The target is a NIPSNAP domain-containing protein from a marine sediment metagenome, possibly a single domain of a larger chain, and the binder is a nanobody.

Target sequence: MVVYMLTVWYPFNKAQEVTNIVSKYTTFPDFITKWRVFGTAAGKKGVKSYNLIYVQDDKTAEATAYIVRLQQEFTDAVDGYTYKVEILLSMSDMQKAQAVKL

Starting nanobody: DVQLVESGGGVVQPGGSLRLSCVASGYSLSYYHVGWYRQAPGKEREKVAHIKTDGSTDYADSAKGRFTISRDESKNTVYLQMNSLRPEDTAAYYCRALLSGSPEQYWGQGTLVTVSS

Folding the sequences together gives this model.
């Protein structure tokens, strides 16, 4: 299982626009097994959203493309919307990386 | 800890009935759009029924008139009542909870329904 951190920022006065866009999506790819959302206020930057997206191991290329494509719709539609995508490594993943010969 | 768990699957004869349950723990389903989906071997997962937070429902054509989706808020549970079952209803049935206005979502691990003579 692969976990993505999608971090999102948008102005407070755009929160309803973001909600309206996401409400149009009632279907998500079945390689996304879980999606947790946490939000906070980030001062003058507005809303900051932390998104933990859980994806099937063999679907990282598809998941990356899907996540980025979806974020482009928000970026195009909502002034001041920005995002960052990171792949998170578990401690066991980091131990496997240390074993890789260079 | 947040979970979504299906139950109530089994083996039934054609024309029989089953009630599937979808139970959340760690959060209230009353804020979630909840859907039942199914996947037969070798086929893609397909919508069966949805219930929105306002109680409105939507059904796939194959389920209309035979299946009923409902909520029991006191048990934090969504049901799928399946009547007049047919062999083509044989599938793994999955529940999905989607927070209204958010990509936040949870899937259950599925419950198997087999309809055979």
């Amino acid at each position: 299982m692969v976990v993505y951190m999608l971090t999102v920022w948008y102005p407070f006065n755009k929160a309803q626009e973001v909600t309206n866009i996401v409400s149009k999506y009632t279907t998500f790819p079945d390689f996304i097994t879980k999606w947790r959302v946490f939000g906070t206020a980030a001062g003058k930057k507005g809303v900051k959203s932390y998104n933990l997206i859980y994806v099937q191991d063999d679907k990282t290329a598809e998941a990356t493309a899907y996540i980025v494509r979806l974020q482009q719709e928000f970026t195009d539609a909502v002034d001041g919307y920005t995002y960052k995508v990171e792949i998170l490594l578990s401690m066991s993943d980091m131990q496997k990386a240390q074993a890789v010969k260079l | 800890d947040v979970q979504l768990v299906e139950s109530g699957g089994g083996v039934v004869q054609p024309g029989g009935s089953l009630r599937l349950s979808c139970v959340a723990s760690g959060y209230s389903l009353s804020y979630y759009h909840v859907g039942w989906y199914r996947q037969a071997p070798g086929k893609e997962r397909e919508k069966v029924a949805h219930i929105k937070t306002d109680g409105s429902t939507d059904y796939a054509d194959s389920a209309k008139g035979r299946f009923t989706i409902s909520r029991d808020e006191s048990k934090n549970t969504v049901y799928l009542q399946m009547n007049s079952l047919r062999p083509e209803d044989t599938a793994a049935y999955y529940c999905r909870a989607l927070l209204s206005g958010s990509p936040e979502q949870y899937w259950g691990q599925g419950t198997l329904v087999t309809v055979s003579s």

Numbering is sequential along each chain and follows no antibody scheme. The site on the target runs from a helix (T19, V22, S23) through a loop (T26, F28, P29, D30, I32) into a strand (T33 to V37), with N51 nearby. It mixes greasy side chains, notably F28 and W35, with the basic K34 and R36.

The starting nanobody meets this surface mainly through CDR3, using R96, L98 and P103 to Y106, with help from its framework residues R45 and W107. Each mutant is built on the best design so far, the template, and compared with it. All structures and binding changes here are computational predictions, not measurements.

## Mutant 1: R96Q/G101V/P103M

R96Q/G101V/P103M is predicted to bind worse than the starting design. In the template, R96 hydrogen-bonds to the backbone of target T26, G101 only grazes the target helix, and P103 rests against target V22, F28, W35 and V37. The mutant cannot be placed reliably, so its contacts are unknown. Replacing both a glycine and a proline could reshape CDR3, but no single substitution can be blamed.

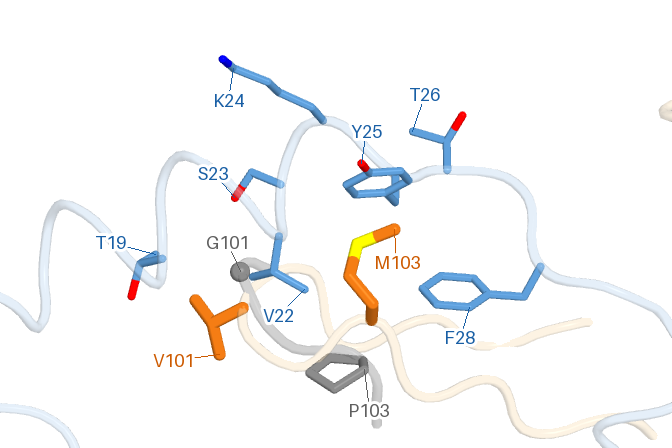
P103M and G101V overlaid on the template's pose near target T19, V22, S23, T26 and F28, with old side chains gray, new ones orange and target residues blue. Throughout, dashed lines are the polar contacts of just the one model drawn; a bond that most other predictions lack is treated as absent in the text.

## Mutant 2: Y106K

Predicted affinity decreases with Y106K. The CDR3 tyrosine lies against target K34 and R36, where an aromatic ring can pack along the long basic side chains. The mutant has no dependable pose, but losing the ring and adding a positive charge beside them is a plausible cause.

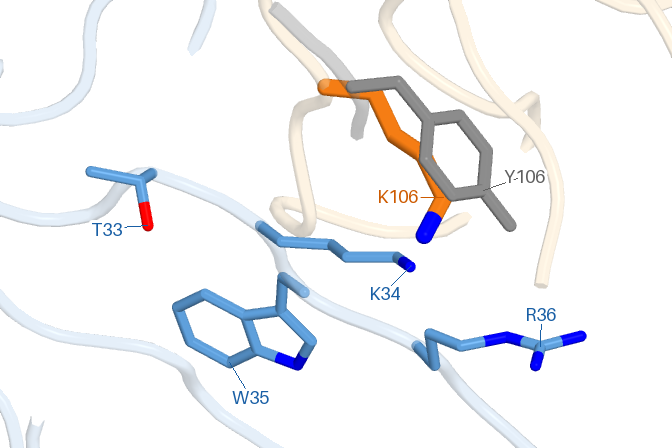
Y106K overlaid on the template's pose, beside target T33, K34, W35 and R36.

## Mutant 3: L98M/E104F/Q105W

L98M/E104F/Q105W also lowers predicted affinity. In the template's CDR3, L98 touches target T26 and F28, E104 touches target V37, and Q105 leans on target F28 while pairing its backbone with that of target W35. More hydrophobic surface might seem to suit this patch, yet the combination yields no trustworthy pose to show what goes amiss.

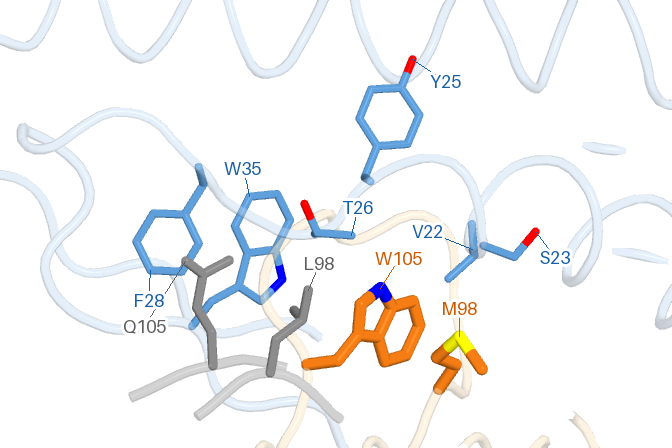
Q105W and L98M with target V22, S23, Y25, T26, F28 and W35.

## Mutant 4: L98F/P103W/Q105L

With L98F/P103W/Q105L, the nanobody is predicted to bind worse. Each of the original CDR3 residues contacts target F28, so the packing around that ring is altered from several sides at once. Crowding or loss of the proline's rigidity could be responsible, though the mutant's placement is too uncertain to tell.

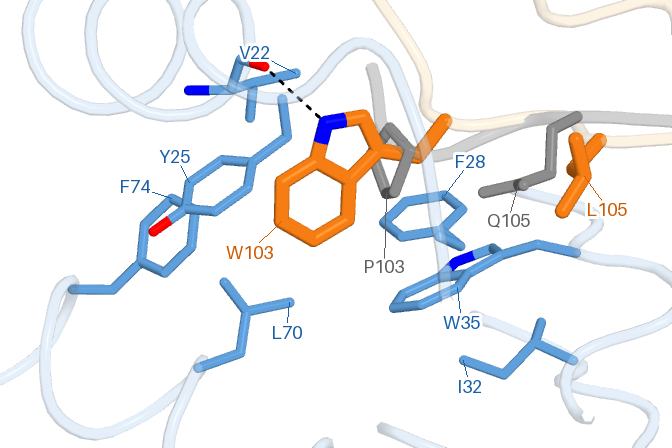
P103W and Q105L among target V22, Y25, F28, I32, W35, L70 and F74.

## Mutant 5: R96L

R96L alone decreases predicted affinity. Leucine cannot donate the side-chain hydrogen bond that arginine offers to the backbone of target T26. Presumably nothing makes up for that loss in this template, although there is no reliable pose in which to check.

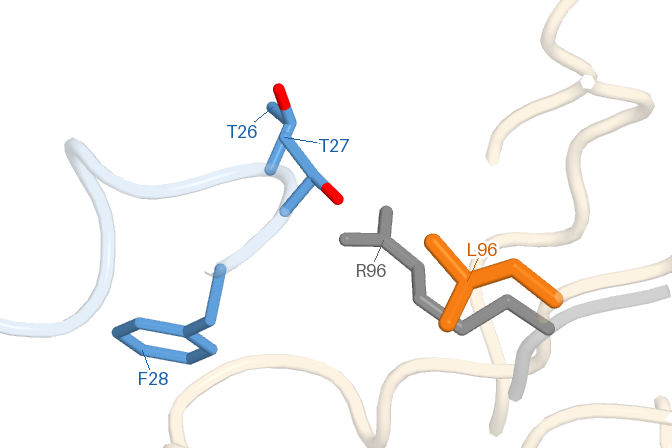
R96L next to target T26, T27 and F28.

## Mutant 6: R96S/L98F/Q105W

The R96S/L98F/Q105W mutant is predicted to bind worse. Serine is probably too short to reach target T26 as arginine does, and the other substitutions put large rings where L98 and Q105 meet target F28. The new contacts are unresolved, and these effects cannot be separated.

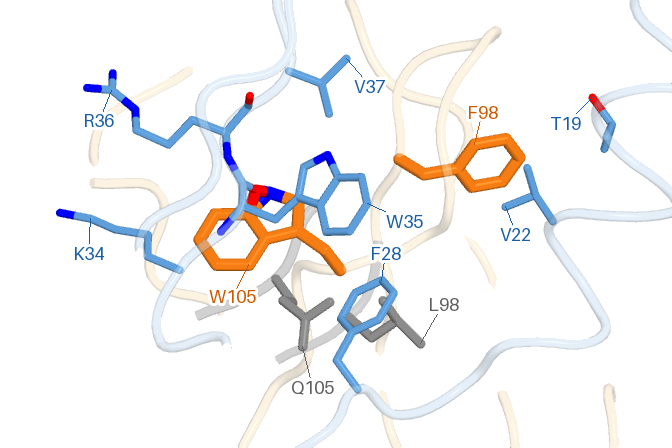
Q105W and L98F with target T19, V22, F28 and K34 to V37.

## Mutant 7: E104Q

Predicted affinity falls with E104Q. The template's E104 packs against target V37, and glutamine keeps nearly the same shape while dropping the negative charge. That charge may be useful near the target's basic strand, but the template shows no salt bridge from this residue and the mutant has no convincing pose.

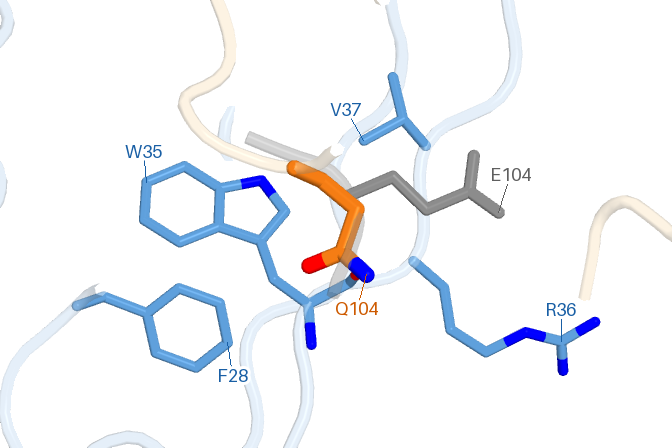
E104Q beside target F28, W35, R36 and V37.

## Mutant 8: R96T/S102M/P103I

R96T/S102M/P103I is predicted to bind worse, leaving the starting design as the template. It removes the arginine that bonds to target T26, enlarges a serine that only brushes target V22 and V37, and replaces the proline seated on the hydrophobic patch. Isoleucine is greasy too, but does not constrain the backbone as proline does. With no settled pose, that is just one possible explanation.

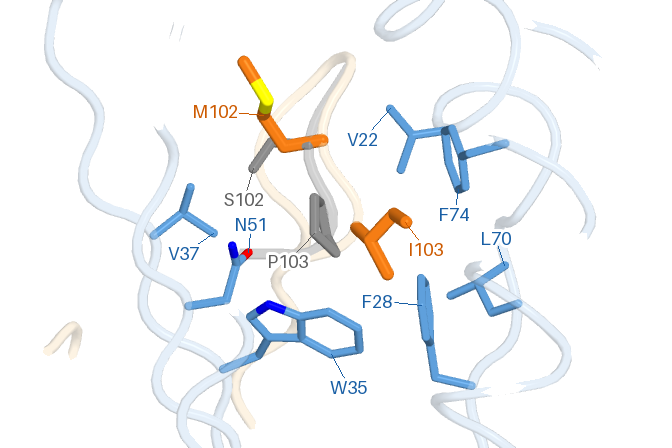
P103I and S102M overlaid on the template's pose, near target V22, F28, W35, V37 and N51.

## Mutant 9: V34M

V34M is predicted to bind better and becomes the template. Neither valine nor methionine at this CDR1 position makes a lasting contact with the target. The differences appear elsewhere: binder D1 gains a salt bridge to target R36, and binder R45 a hydrogen bond to the backbone of target D30. Less favorably, binder E44 approaches the like-charged D30. This CDR1 side chain usually points into the nanobody core, so methionine may act indirectly, adjusting how the binding face is presented.

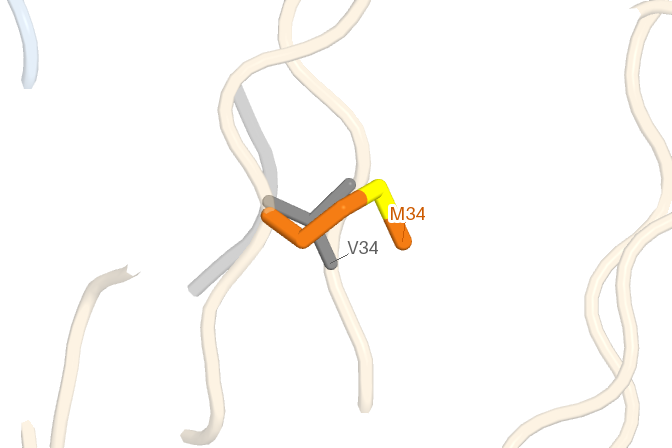
V34M in the nanobody, with no target residue close enough to be drawn.

## Mutant 10: R96Y

On the V34M template, R96Y decreases predicted affinity. The tyrosine packs against target T27 and gives up the hydrogen bond to target T26. Binder Y37 gains a hydrogen bond to T27, and binder Q105 one to the backbone of target I32. However, the binder's D1 salt bridge and R45 hydrogen bond disappear, along with the unfavorable approach of its E44. The new interactions apparently do not repay those lost.

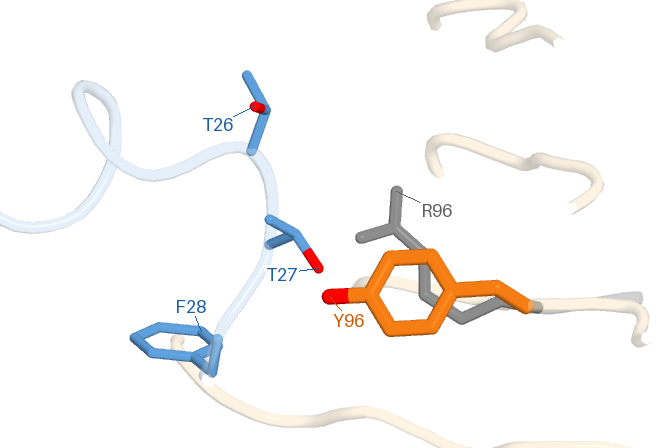
R96Y alongside target T26, T27 and F28.

## Mutant 11: P103D/E104R/Y106Q

P103D/E104R/Y106Q is predicted to bind far worse. In this template, P103 covers target F28, W35 and V37, E104 lies against target R36 and V37 and hydrogen-bonds to the latter's backbone, and Y106 rests on target R36. No credible pose emerges, but each substitution looks costly: an acid on a greasy patch, a positive charge beside an arginine, and a lost aromatic ring.

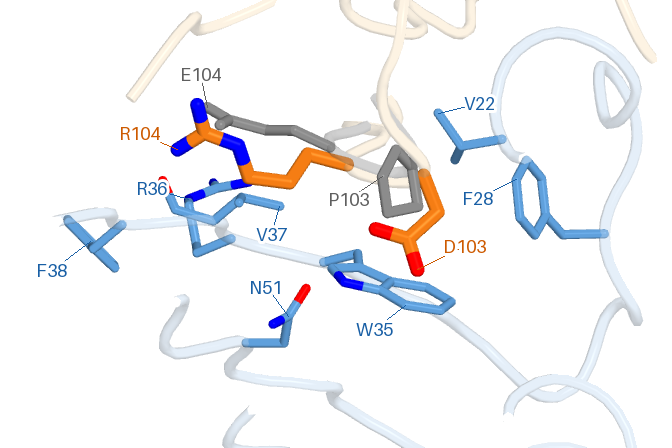
P103D and E104R overlaid on the template's pose, near target V22, F28, W35, R36 and V37.

## Mutant 12: R96T/P103R/Y106I

Predicted affinity drops sharply with R96T/P103R/Y106I. The binder loses the side chains that bond to target T26 and lie on target R36, and a long, charged residue replaces the proline facing target F28, W35 and V37. That last mismatch is a reasonable suspect, but it is not isolated and the mutant's contacts are uncertain.

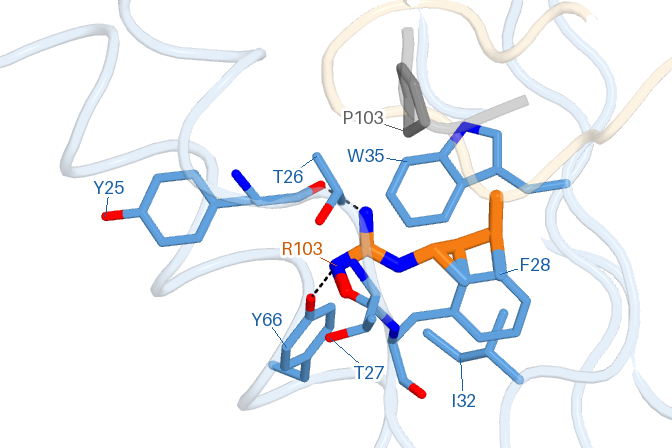
P103R with target Y25 to F28, I32, W35 and Y66.

## Mutant 13: P103G

P103G by itself is predicted to bind far worse. Glycine removes the ring that sits against target F28, W35 and V37, and it turns a constrained backbone position into a very flexible one. The mutant cannot be positioned with confidence, but this single substitution suggests that the proline contributes packing, loop shape or both.

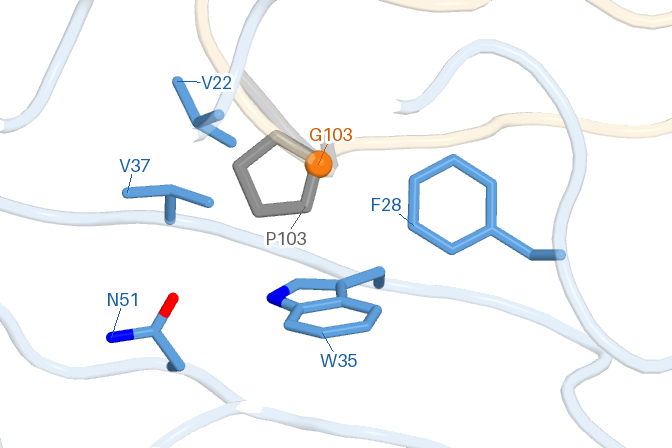
P103G overlaid on the template's pose, facing target V22, F28, W35, V37 and N51.

## Mutant 14: Y106R

Y106R brings a large decrease in predicted affinity. The template's tyrosine packs along target R36, so the substitution would set one arginine against another, although the actual arrangement is unresolved. Together with Y106K, it suggests that a positive side chain is a poor replacement for the ring here.

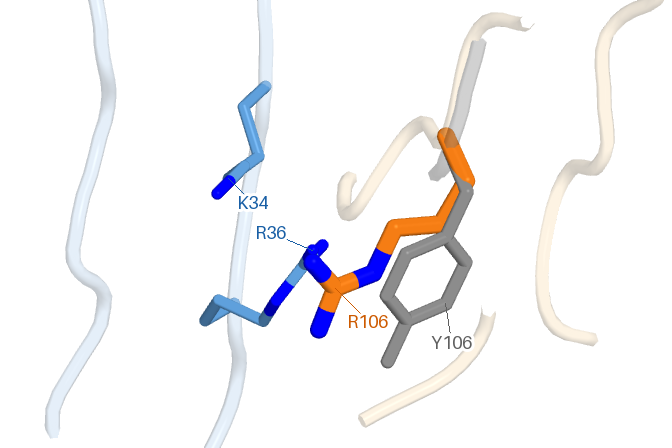
Y106R overlaid on the template's pose, next to target K34 and R36.

## Mutant 15: Q105F

Q105F is predicted to bind far better and joins V34M in the template. Glutamine contacts target F28 and W35, whereas phenylalanine keeps those neighbors and also reaches target I32, T33 and K34. Its backbone still hydrogen-bonds to target R36, though the backbone pairing with W35 is no longer seen. Binder R45 also loses its hydrogen bond to target D30, and binder E104 its packing on target V37.

An aromatic ring among these hydrophobic side chains seems to outweigh the losses. The earlier tryptophan and leucine at this position came with other substitutions, so they say little about how either would fare alone.

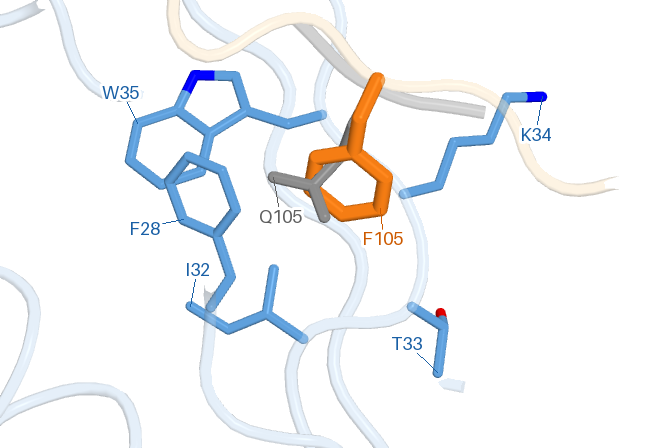
Q105F with target F28, I32, T33, K34 and W35.

## Mutant 16: R96T/L98Y/P103L

Against the new template, R96T/L98Y/P103L greatly decreases predicted affinity. Binder T96 loses the bond to target T26 and finds no stable partner. Binder Y98 keeps target T26 but leaves F28, while binder L103 trades target V37 for V22. The binder's E104 also loses its hold on target R36 and V37, and its F105 slips off target I32. New contacts from binder D1 to target K34 and R36, and from binder R45 to target D30, apparently cannot offset a less well seated CDR3.

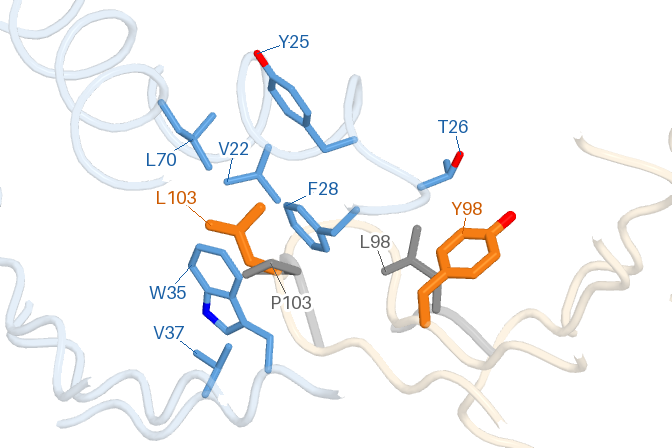
P103L and L98Y among target V22, Y25, T26, F28, W35 and V37.

## Mutant 17: S28T/H33D/R96L

Predicted affinity increases with S28T/H33D/R96L, and all three substitutions are kept. Binder L96 packs against target F28 in place of arginine's bond to target T26, while neither CDR1 position touches the target steadily, before or after. In the binder's framework, D1 gains a salt bridge to target K34, Q39 hydrogen-bonds to target D30, and R45 packs against that same aspartate. Binder L98, P103 and E104 lose contact with target T26, F28 and R36, respectively.

R96L alone lowered the starting design's predicted affinity, so context matters. Leucine may suit a hydrophobic cluster that now includes binder F105, or the CDR1 substitutions may help indirectly. This mutant cannot distinguish the two.

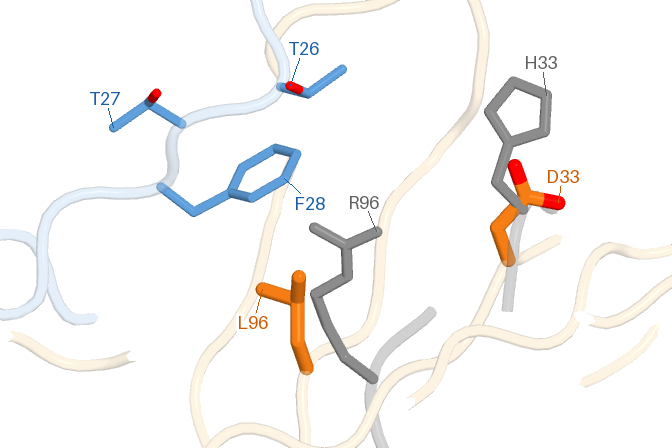
R96L and H33D with target T26, T27 and F28.

## What the target wants

The best design carries S28T/H33D/V34M/R96L/Q105F. It is predicted to bind far better than the start, with moderate confidence in the modelled interface.

Final nanobody: DVQLVESGGGVVQPGGSLRLSCVASGYTLSYYDMGWYRQAPGKEREKVAHIKTDGSTDYADSAKGRFTISRDESKNTVYLQMNSLRPEDTAAYYCLALLSGSPEFYWGQGTLVTVSS

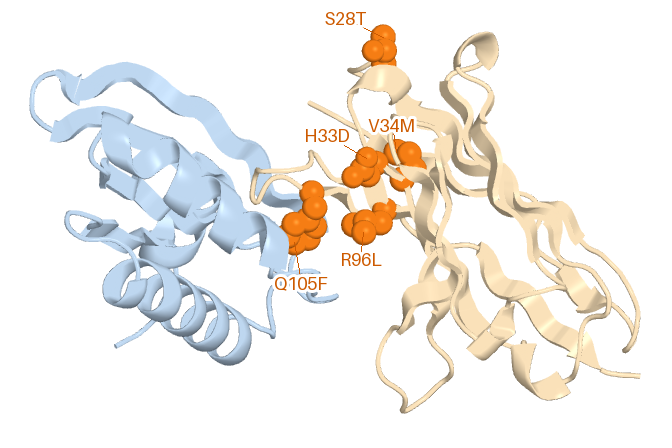
The final complex, with the target pale blue, the binder pale orange and the side chains that differ from the start as orange spheres.

The predictions favor a hydrophobic CDR3 face over target F28 and W35. Phenylalanine at binder position 105 gives the clearest single gain, and in the final model it touches target F28, I32 and W35. Beside it, binder L96 and L98 meet target F28, and a compact, rigid P103 covers target V22, W35 and V37. The backbones of binder F105 and W107 pair with the target strand at W35 and T33, and W107 also packs against target F28 and hydrogen-bonds to the backbone of target P29.

Around this core, the predictions favor an acidic E104 and an aromatic Y106 along the target's basic strand, with framework D1 at target K34 and framework Q39 and R45 at target D30. Methionine at binder position 34 helps without a steady contact of its own.

They argue against a positive charge at binder position 106, against neutralizing E104, and against replacing P103, although only glycine was tried there alone. Every attempt to change several CDR3 residues together also lowers predicted affinity. Binder position 96 is best judged in context: arginine beats each single replacement tried, and leucine is favored only in the company of F105 and the altered CDR1.